User: The target is the ArnR1-like winged helix-turn-helix domain-containing protein from Adhaeribacter.

Target sequence: MVASKEIIPLDDVKKEMLEFCLEPHNQKTILEHIRVPVSTDNYKRYVAVLLKQRFIKSDQERNRNSIKQQYVITQKGLNYLKSIS

Starting nanobody, numbered sequentially: QVQLQESGGGLVQAGGSLRLSCTVSGRLGRSHLIGWFRQAAGKGREFVAAMIFVVGVTYHTDSVKGRFTISKDSAKNTMYLQMNSLKPEDTAVYYCAHALSPSGRGYAEAYDNWGQGTQVTVSS

Structure prediction before any mutation:
Amino acid sequence: MVASKEIIPLDDVKKEMLEFCLEPHNQKTILEHIRVPVSTDNYKRYVAVLLKQRFIKSDQERNRNSIKQQYVITQKGLNYLKSIS
Amino acid sequence: QVQLQESGGGLVQAGGSLRLSCTVSGRLGRSHLIGWFRQAAGKGREFVAAMIFVVGVTYHTDSVKGRFTISKDSAKNTMYLQMNSLKPEDTAVYYCAHALSPSGRGYAEAYDNWGQGTQVTVSS
């Protein structure tokens, strides 16, 4: 796999992220799925933005271990996927 | 294991309509895709349309957008392909197929199980 030389815009991977989150996934696997390094900066750039915009949500509120925290698409995210199909 | 059975094919004149059915047996996860492909004589399998069955997200190839509509009846575990304004170019064997995710949905090799196919023939 050829490594990216520049920051991939969220809009370029948003569809792929939301499709992946049809099933619950943690931040590490989400970032790996879109082929960016697992880091705090990339969590903020990609996962946290979708969470703040309510396209994804935490799957379980009781998970205190951030590495185990899983995210799943919301109805807003599903509506987005339907609008761009 | 997911199993698929198509039905509804036949002979129709250009401009006409047909509805294909794909009955799914087995359990589907939230990301699982059921897709329609078609194969004209002497050609490879071409992606037509698909649905993430549980959640209802749909996809269509450009050449059928507006003419073909994908829908489902969840109680019957059945997906439909309504084909309107049919053209002779739509003549093919139509297959439904299952994939674990919508990633790679336009590529037949992403699908792990296939129905036996149903012939659609559109006469001019």
């Amino acid at each position: 796999m050829v490594a990216s030389k520049e920051i991939i815009p969220l809009d370029d991977v948003k569809k792929e992220m939301l499709e992946f989150c049809l099933e619950p996934h943690n931040q590490k696997t989400i970032l790996e799925h879109i082929r960016v390094p697992v880091s705090t900066d990339n969590y903020k750039r990609y996962v946290a933005v979708l969470l703040k915009q309510r396209f994804i949500k935490s799957d379980q509120e009781r998970n205190r271990n951030s590495i185990k925290q899983q995210y799943v698409i919301t109805q807003k995210g599903l509506n987005y996927l339907k609008s761009i199909s | 294991q997911v199993q698929l059975q198509e039905s509804g094919g036949g002979l129709v004149q250009a401009g006409g309509s047909l509805r294909l059915s794909c009955t799914v047996s087995g359990r589907l996860g939230r990301s699982h895709l059921i897709g329609w492909f078609r194969q004209a004589a002497g050609k490879g399998r071409e992606f037509v349309a698909a649905m993430i069955f549980v959640v209802g997200v749909t996809y269509h190839t450009d050449s059928v957008k507006g003419r073909f509509t994908i829908s489902k009846d969840s109680a019957k575990n059945t997906m439909y392909l309504q084909m309107n304004s049919l053209k002779p170019e739509d003549t093919a064997v139509y297959y439904c197929a299952h994939a674990l995710s919508p990633s790679g949905r336009g590529y037949a090799e992403a699908y792990d199980n296939w129905g036996q196919g149903t012939q659609v023939t559109v006469s001019s």

Advisor: All structures and binding outcomes here are predicted from modeled complexes, not measured.

User: Is the binder mutant T58I+A110R expected to keep, gain or lose binding?

Advisor: It is expected to keep it. T58 in CDR2 has a backbone hydrogen bond to target S85, which I58 only grazes, and position 110 in CDR3 makes no steady contact either way. Only improvements are carried forward, so the parent sequence stays.

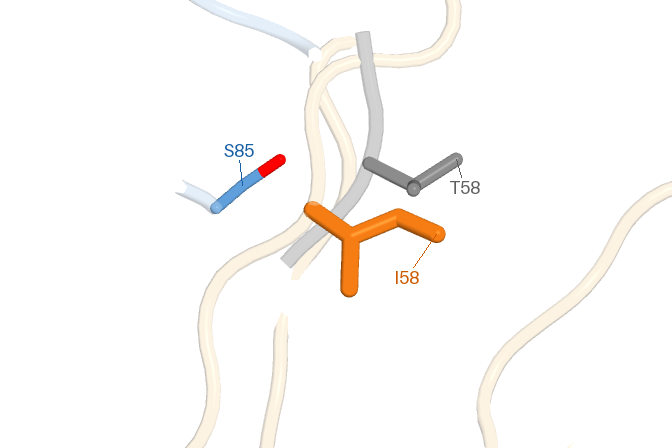
T58I beside target S85, with the old side chain gray, the new one orange and the target blue. Each close-up shows one of several predicted models, with close polar atoms joined by dashes; some don't hold up in repeat predictions, and the text doesn't count them.

User: Is S103F a favorable change?

Advisor: Yes, it is predicted to be favorable. S103 in CDR3 has no lasting contact, whereas F103 rests against target E19, F20 and H33, though binder P102 loosens from E19. The ring probably covers surface that serine cannot reach. S103F joins the parent sequence.

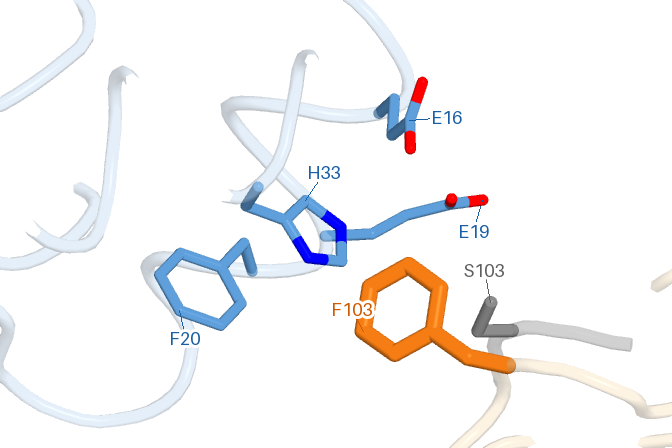
S103F with target E16, E19, F20 and H33.

User: Does V55M+V57A strengthen or weaken binding?

Advisor: It is predicted to weaken it greatly, leaving no reliable pose. In the parent's CDR2, V55 meets target L22 and L78, with a backbone hydrogen bond to K82, while V57 meets target L81. Methionine may crowd this leucine patch, or alanine may leave a gap.

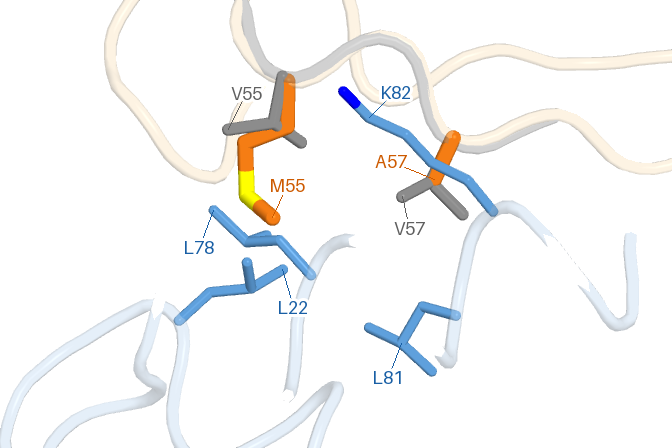
V55M+V57A laid onto the parent's pose, with target L22, L78, L81 and K82.

User: Would V55L+Y59N make a stronger or weaker binder?

Advisor: A much weaker one is predicted, with no dependable placement. Leucine enlarges a side chain fitted against target L22 and L78, and asparagine replaces the tyrosine that hydrogen-bonds to target E19. Either could be responsible.

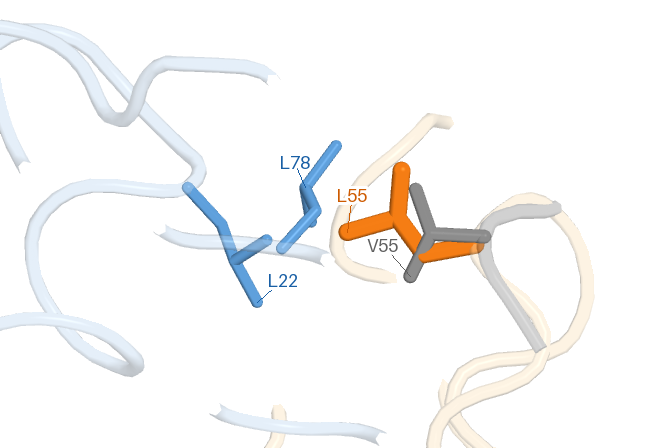
V55L laid onto the parent's pose, with target L22 and L78.

User: Does R30K+F103N improve recognition of the target?

Advisor: No, predicted recognition worsens, and the pose is uncertain. R30 in CDR1 only skims the target in the parent, whereas F103 lies against target E19, F20 and H33. Losing the ring is a plausible cause, but this pair does not isolate it.

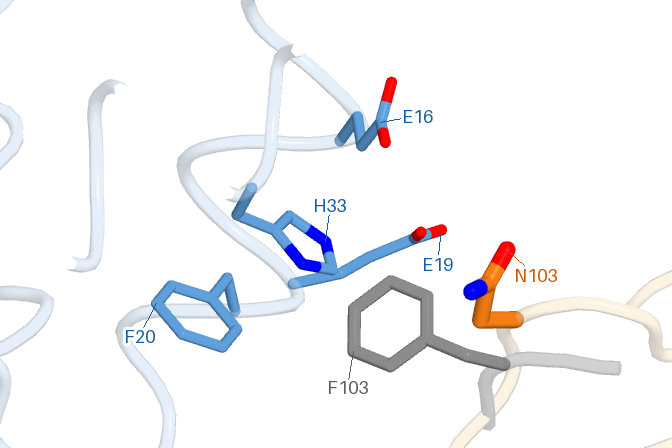
F103N with target E16, E19, F20 and H33.

User: Does Y59F+F103Y reduce affinity?

Advisor: Yes, predicted affinity drops sharply, with no settled pose. Y59F removes the hydroxyl suited to bonding with target E19, while F103Y adds one to the ring beside target F20 and H33. Their effects cannot be separated here.

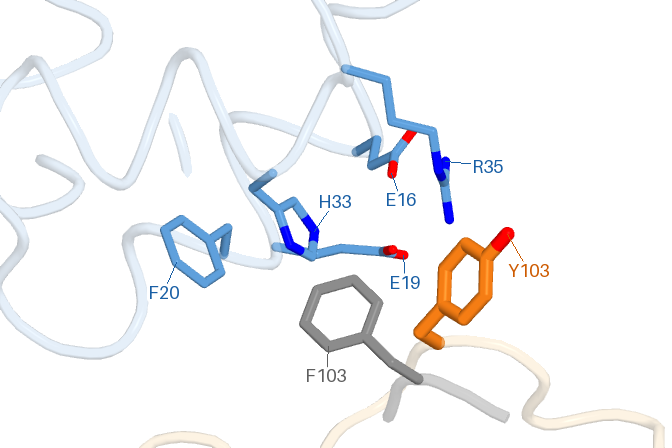
F103Y with target E16, E19, F20, H33 and R35.

User: Should P102R keep, gain or lose binding?

Advisor: It is expected to lose a great deal. P102 in CDR3 only brushes target E19, and the mutant cannot be placed reliably. Arginine might seem suited to a nearby glutamate, but the loop may need proline's rigidity or small size.

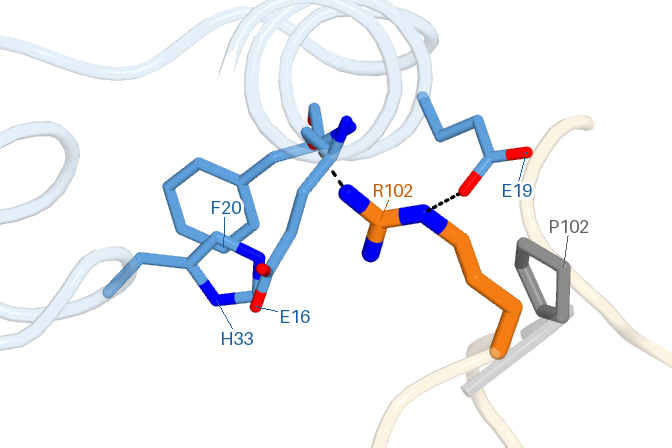
P102R with target E16, E19, F20 and H33.

User: Is V57I+Y59Q favorable for binding?

Advisor: Yes, it is predicted to be highly favorable, and both mutations enter the parent sequence. The larger I57 keeps target L81 and reaches K82, while Q59 trades tyrosine's hydrogen bond with target E19 for a light touch on K15.

The pose also shifts. Binder I52 and P102 settle against target E19, and binder R30 gains a backbone hydrogen bond to target E23. Binder V55 loses its bond to target K82, and F103 leaves target E19 and F20. The gain may come from this overall reseating, and neither mutation can be credited alone.

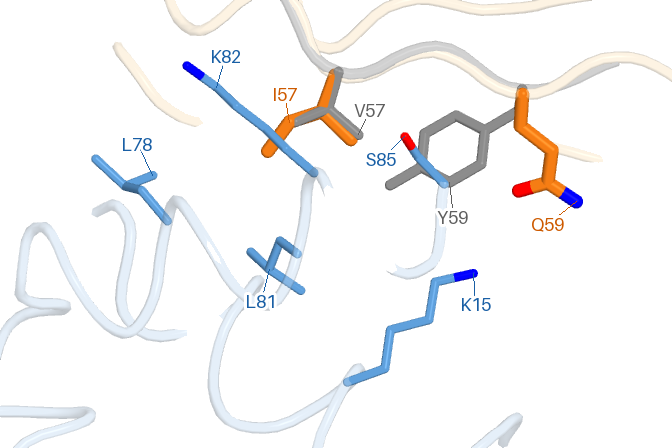
V57I+Y59Q, with the old binder laid onto the new pose, beside target K15, L78, L81, K82 and S85.

User: Does F103H+Y107I strengthen or weaken binding?

Advisor: It is predicted to weaken it greatly. In the shifted pose, F103 contacts target K5, I8, E16 and H33, and Y107, also in CDR3, covers target I8 and P9. H103 keeps only H33 and I107 has no stable contact, so both mutations may contribute.

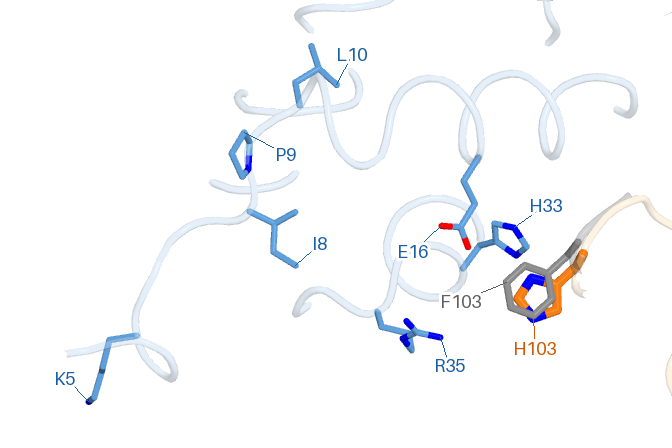
F103H with target K5, I8, E16, H33 and their neighbors.

User: Would T58S make the binder stronger or weaker?

Advisor: Neither, as predicted binding is comparable. Both side chains only graze target S85, suggesting that threonine's methyl group adds little. The parent sequence keeps T58.

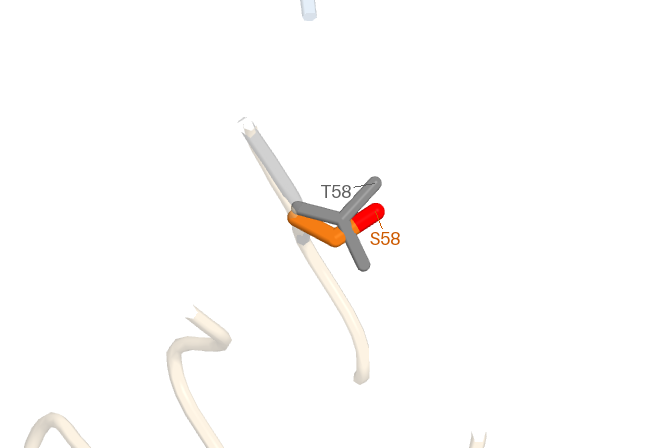
T58S, with no target residue close enough to draw.

User: Does S31V improve recognition?

Advisor: No, predicted recognition becomes far worse, with no trustworthy pose. S31 in CDR1 sits against target L22, where there may be too little room for a branched side chain.

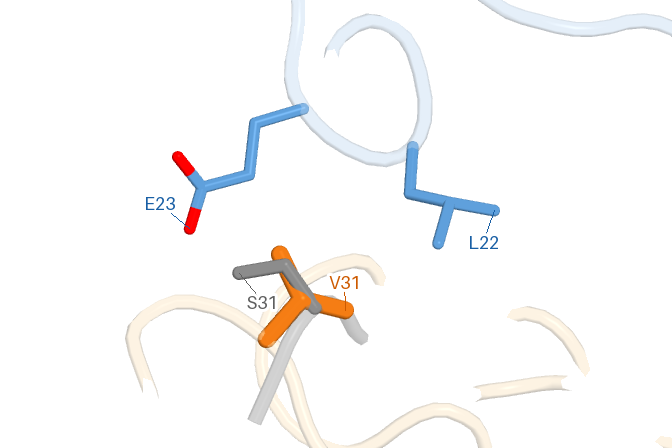
S31V with target L22 and E23.

User: Does R30I reduce affinity?

Advisor: No, it raises predicted affinity and joins the parent sequence. R30 hydrogen-bonds to the backbone of target L22 and, through its own backbone, to E23. I30 instead nestles against both, and binder S31 gains a hydrogen bond to E23, although binder V55 leaves L22. A compact nonpolar side chain seems to suit this spot better than a long charged one.

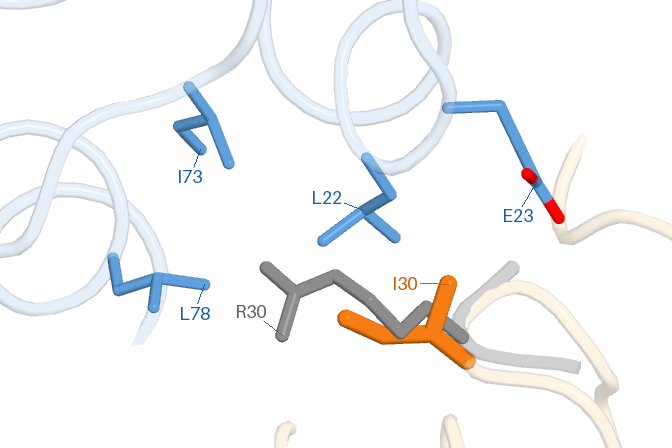
R30I with target L22, E23, I73 and L78.

User: Is G104D likely to keep, gain or lose binding?

Advisor: It is expected to lose heavily. G104 in CDR3 brushes target I8, while D104 finds no steady partner. Binder I30, I57 and P102 lose target L22, K82 and E19 respectively, and F103 returns to target E19 and F20. The loop may need glycine's flexibility, or may not tolerate the charge.

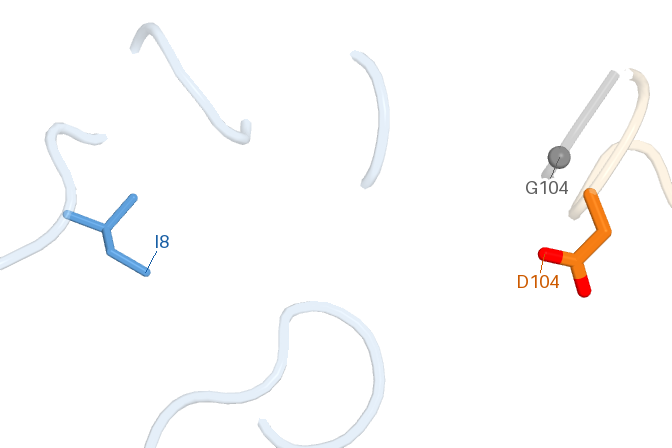
G104D with target I8.

User: Is F103S a favorable change?

Advisor: No, it is predicted to be very unfavorable. Serine gives up target K5, I8 and E16 and scarcely reaches H33. Binder Y107 also loses target I8 and P9, suggesting that the phenyl ring helps position the rest of CDR3.

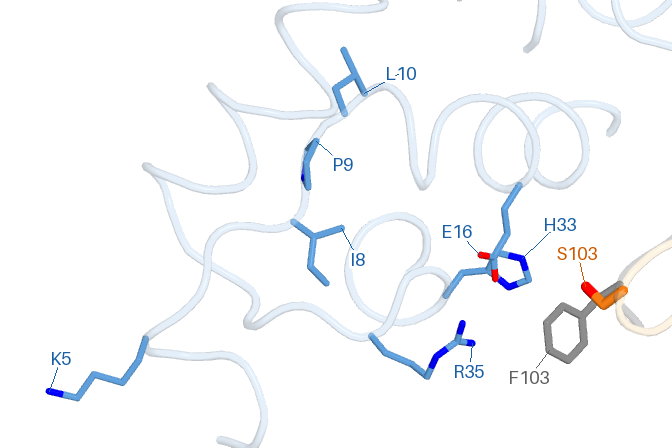
F103S with target K5, I8, E16, H33 and their neighbors.

User: Does Y107N strengthen or weaken binding?

Advisor: It is predicted to weaken it greatly. Asparagine loses the ring's hold on target I8 and P9, probably being too short and polar for that surface. Binder I52 and P102 also leave target E19, Q59 loses a hydrogen bond it now makes to target K15, and F103 moves onto target E19 and F20.

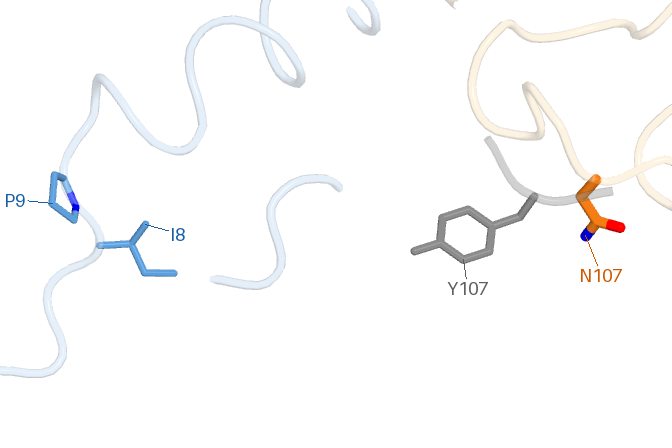
Y107N with target I8 and P9.

User: Would F103W give a stronger or weaker binder?

Advisor: A far weaker one is predicted. Tryptophan keeps target H33 but loses K5, I8 and E16, and binder I57 slips from target K82. The larger ring probably cannot fit where phenylalanine does.

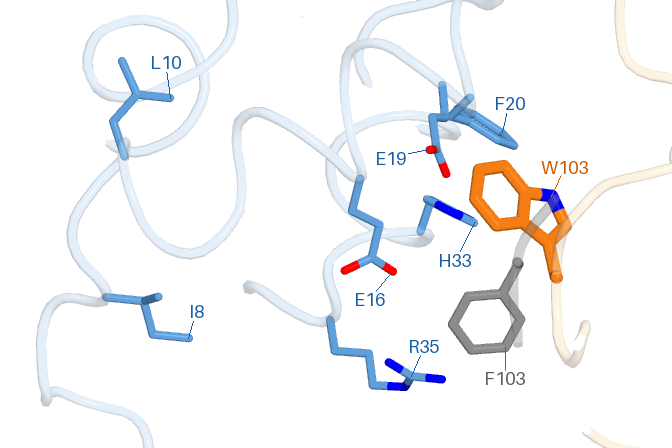
F103W with target I8, E16, E19, F20, H33 and their neighbors.

User: Does S31Y improve recognition?

Advisor: No, predicted recognition worsens sharply, and no clear pose emerges. S31 now both touches target L22 and hydrogen-bonds to E23. As with valine, the likely problem is extra bulk in a tight space.

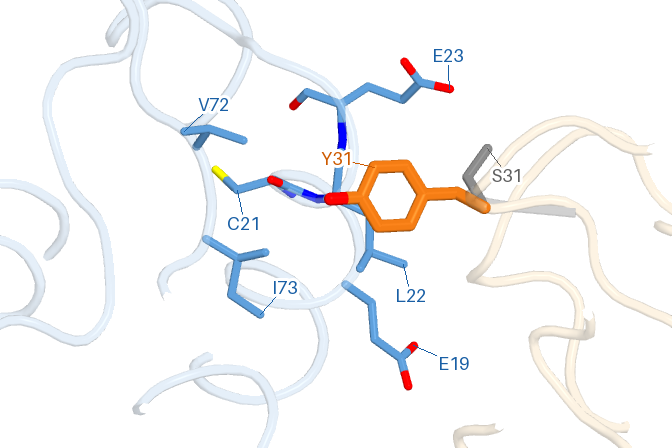
S31Y laid onto the parent's pose, with target E19, C21, L22, E23, V72 and I73.

User: Does F103Y alone reduce affinity?

Advisor: Yes, predicted affinity falls steeply. Y103 lies against target F20 and H33, abandoning K5, I8 and E16. Binder V55 regains its backbone hydrogen bond to target K82, but Y107 loses target I8 and P9. The added hydroxyl seems enough to displace the ring.

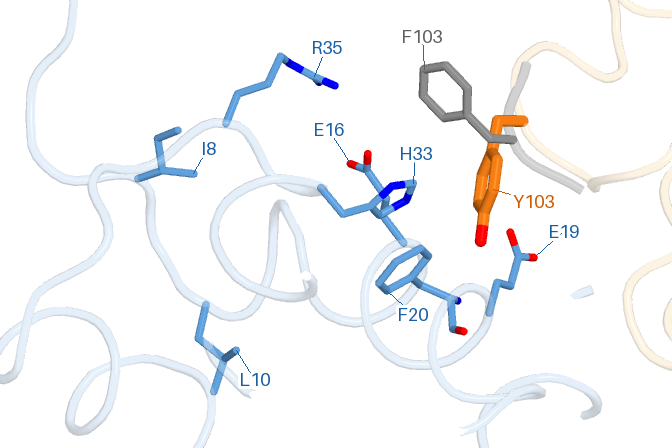
F103Y with target I8, E16, E19, F20, H33 and their neighbors.

User: Is F103L favorable for binding?

Advisor: No, it is predicted to be very unfavorable. Leucine retains only target H33, and binder S31 loses target L22. Being nonpolar is apparently not enough without phenylalanine's flat shape and reach.

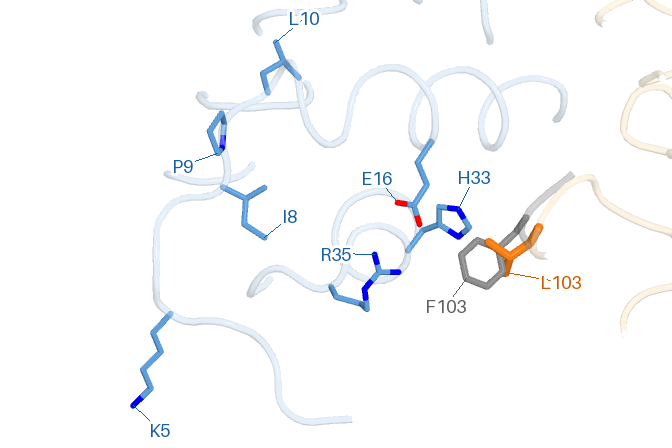
F103L with target K5, I8, E16, H33 and their neighbors.

User: Which design is best overall?

Advisor: The one carrying R30I+V57I+Y59Q+S103F, which is predicted to bind far better than the start, with a confidently modeled interface.

Final sequence: QVQLQESGGGLVQAGGSLRLSCTVSGRLGISHLIGWFRQAAGKGREFVAAMIFVVGITQHTDSVKGRFTISKDSAKNTMYLQMNSLKPEDTAVYYCAHALSPFGRGYAEAYDNWGQGTQVTVSS

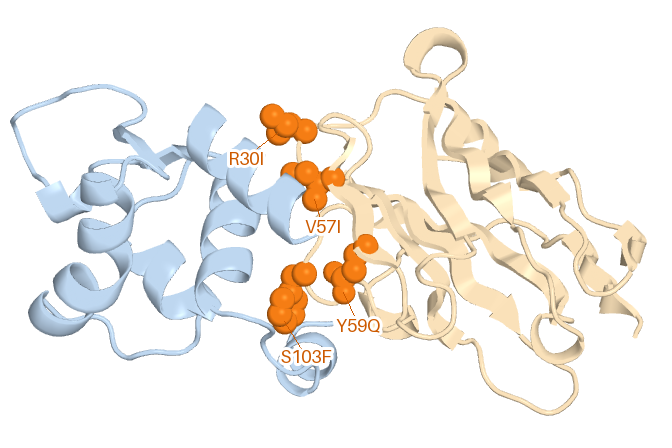
The final complex, with the target pale blue, the binder pale orange and the side chains that differ from the start as orange spheres.

User: What does this target want from a binder?

Advisor: The predictions favor branched nonpolar side chains along its leucine-rich surface: binder I30 and I52 on target L22, V55 on target L78, and I57 on target L81 and K82. Hydrogen bonds add to this, from the small binder S31 to target E23 and from Q59, favored together with I57, to target K15.

In CDR3, they favor phenylalanine at 103, among target K5, I8, E16 and H33, and tyrosine at 107, over target I8 and P9. Binder P102 rests on target E19, which also forms a salt bridge with binder R105, although that untested arginine lies near the like charge of target K15.

Binder position 58 tolerates the changes tried. The predictions argue against enlarging S31, putting charged residues in place of P102 or G104, shrinking Y107, or exchanging F103 even for another aromatic residue.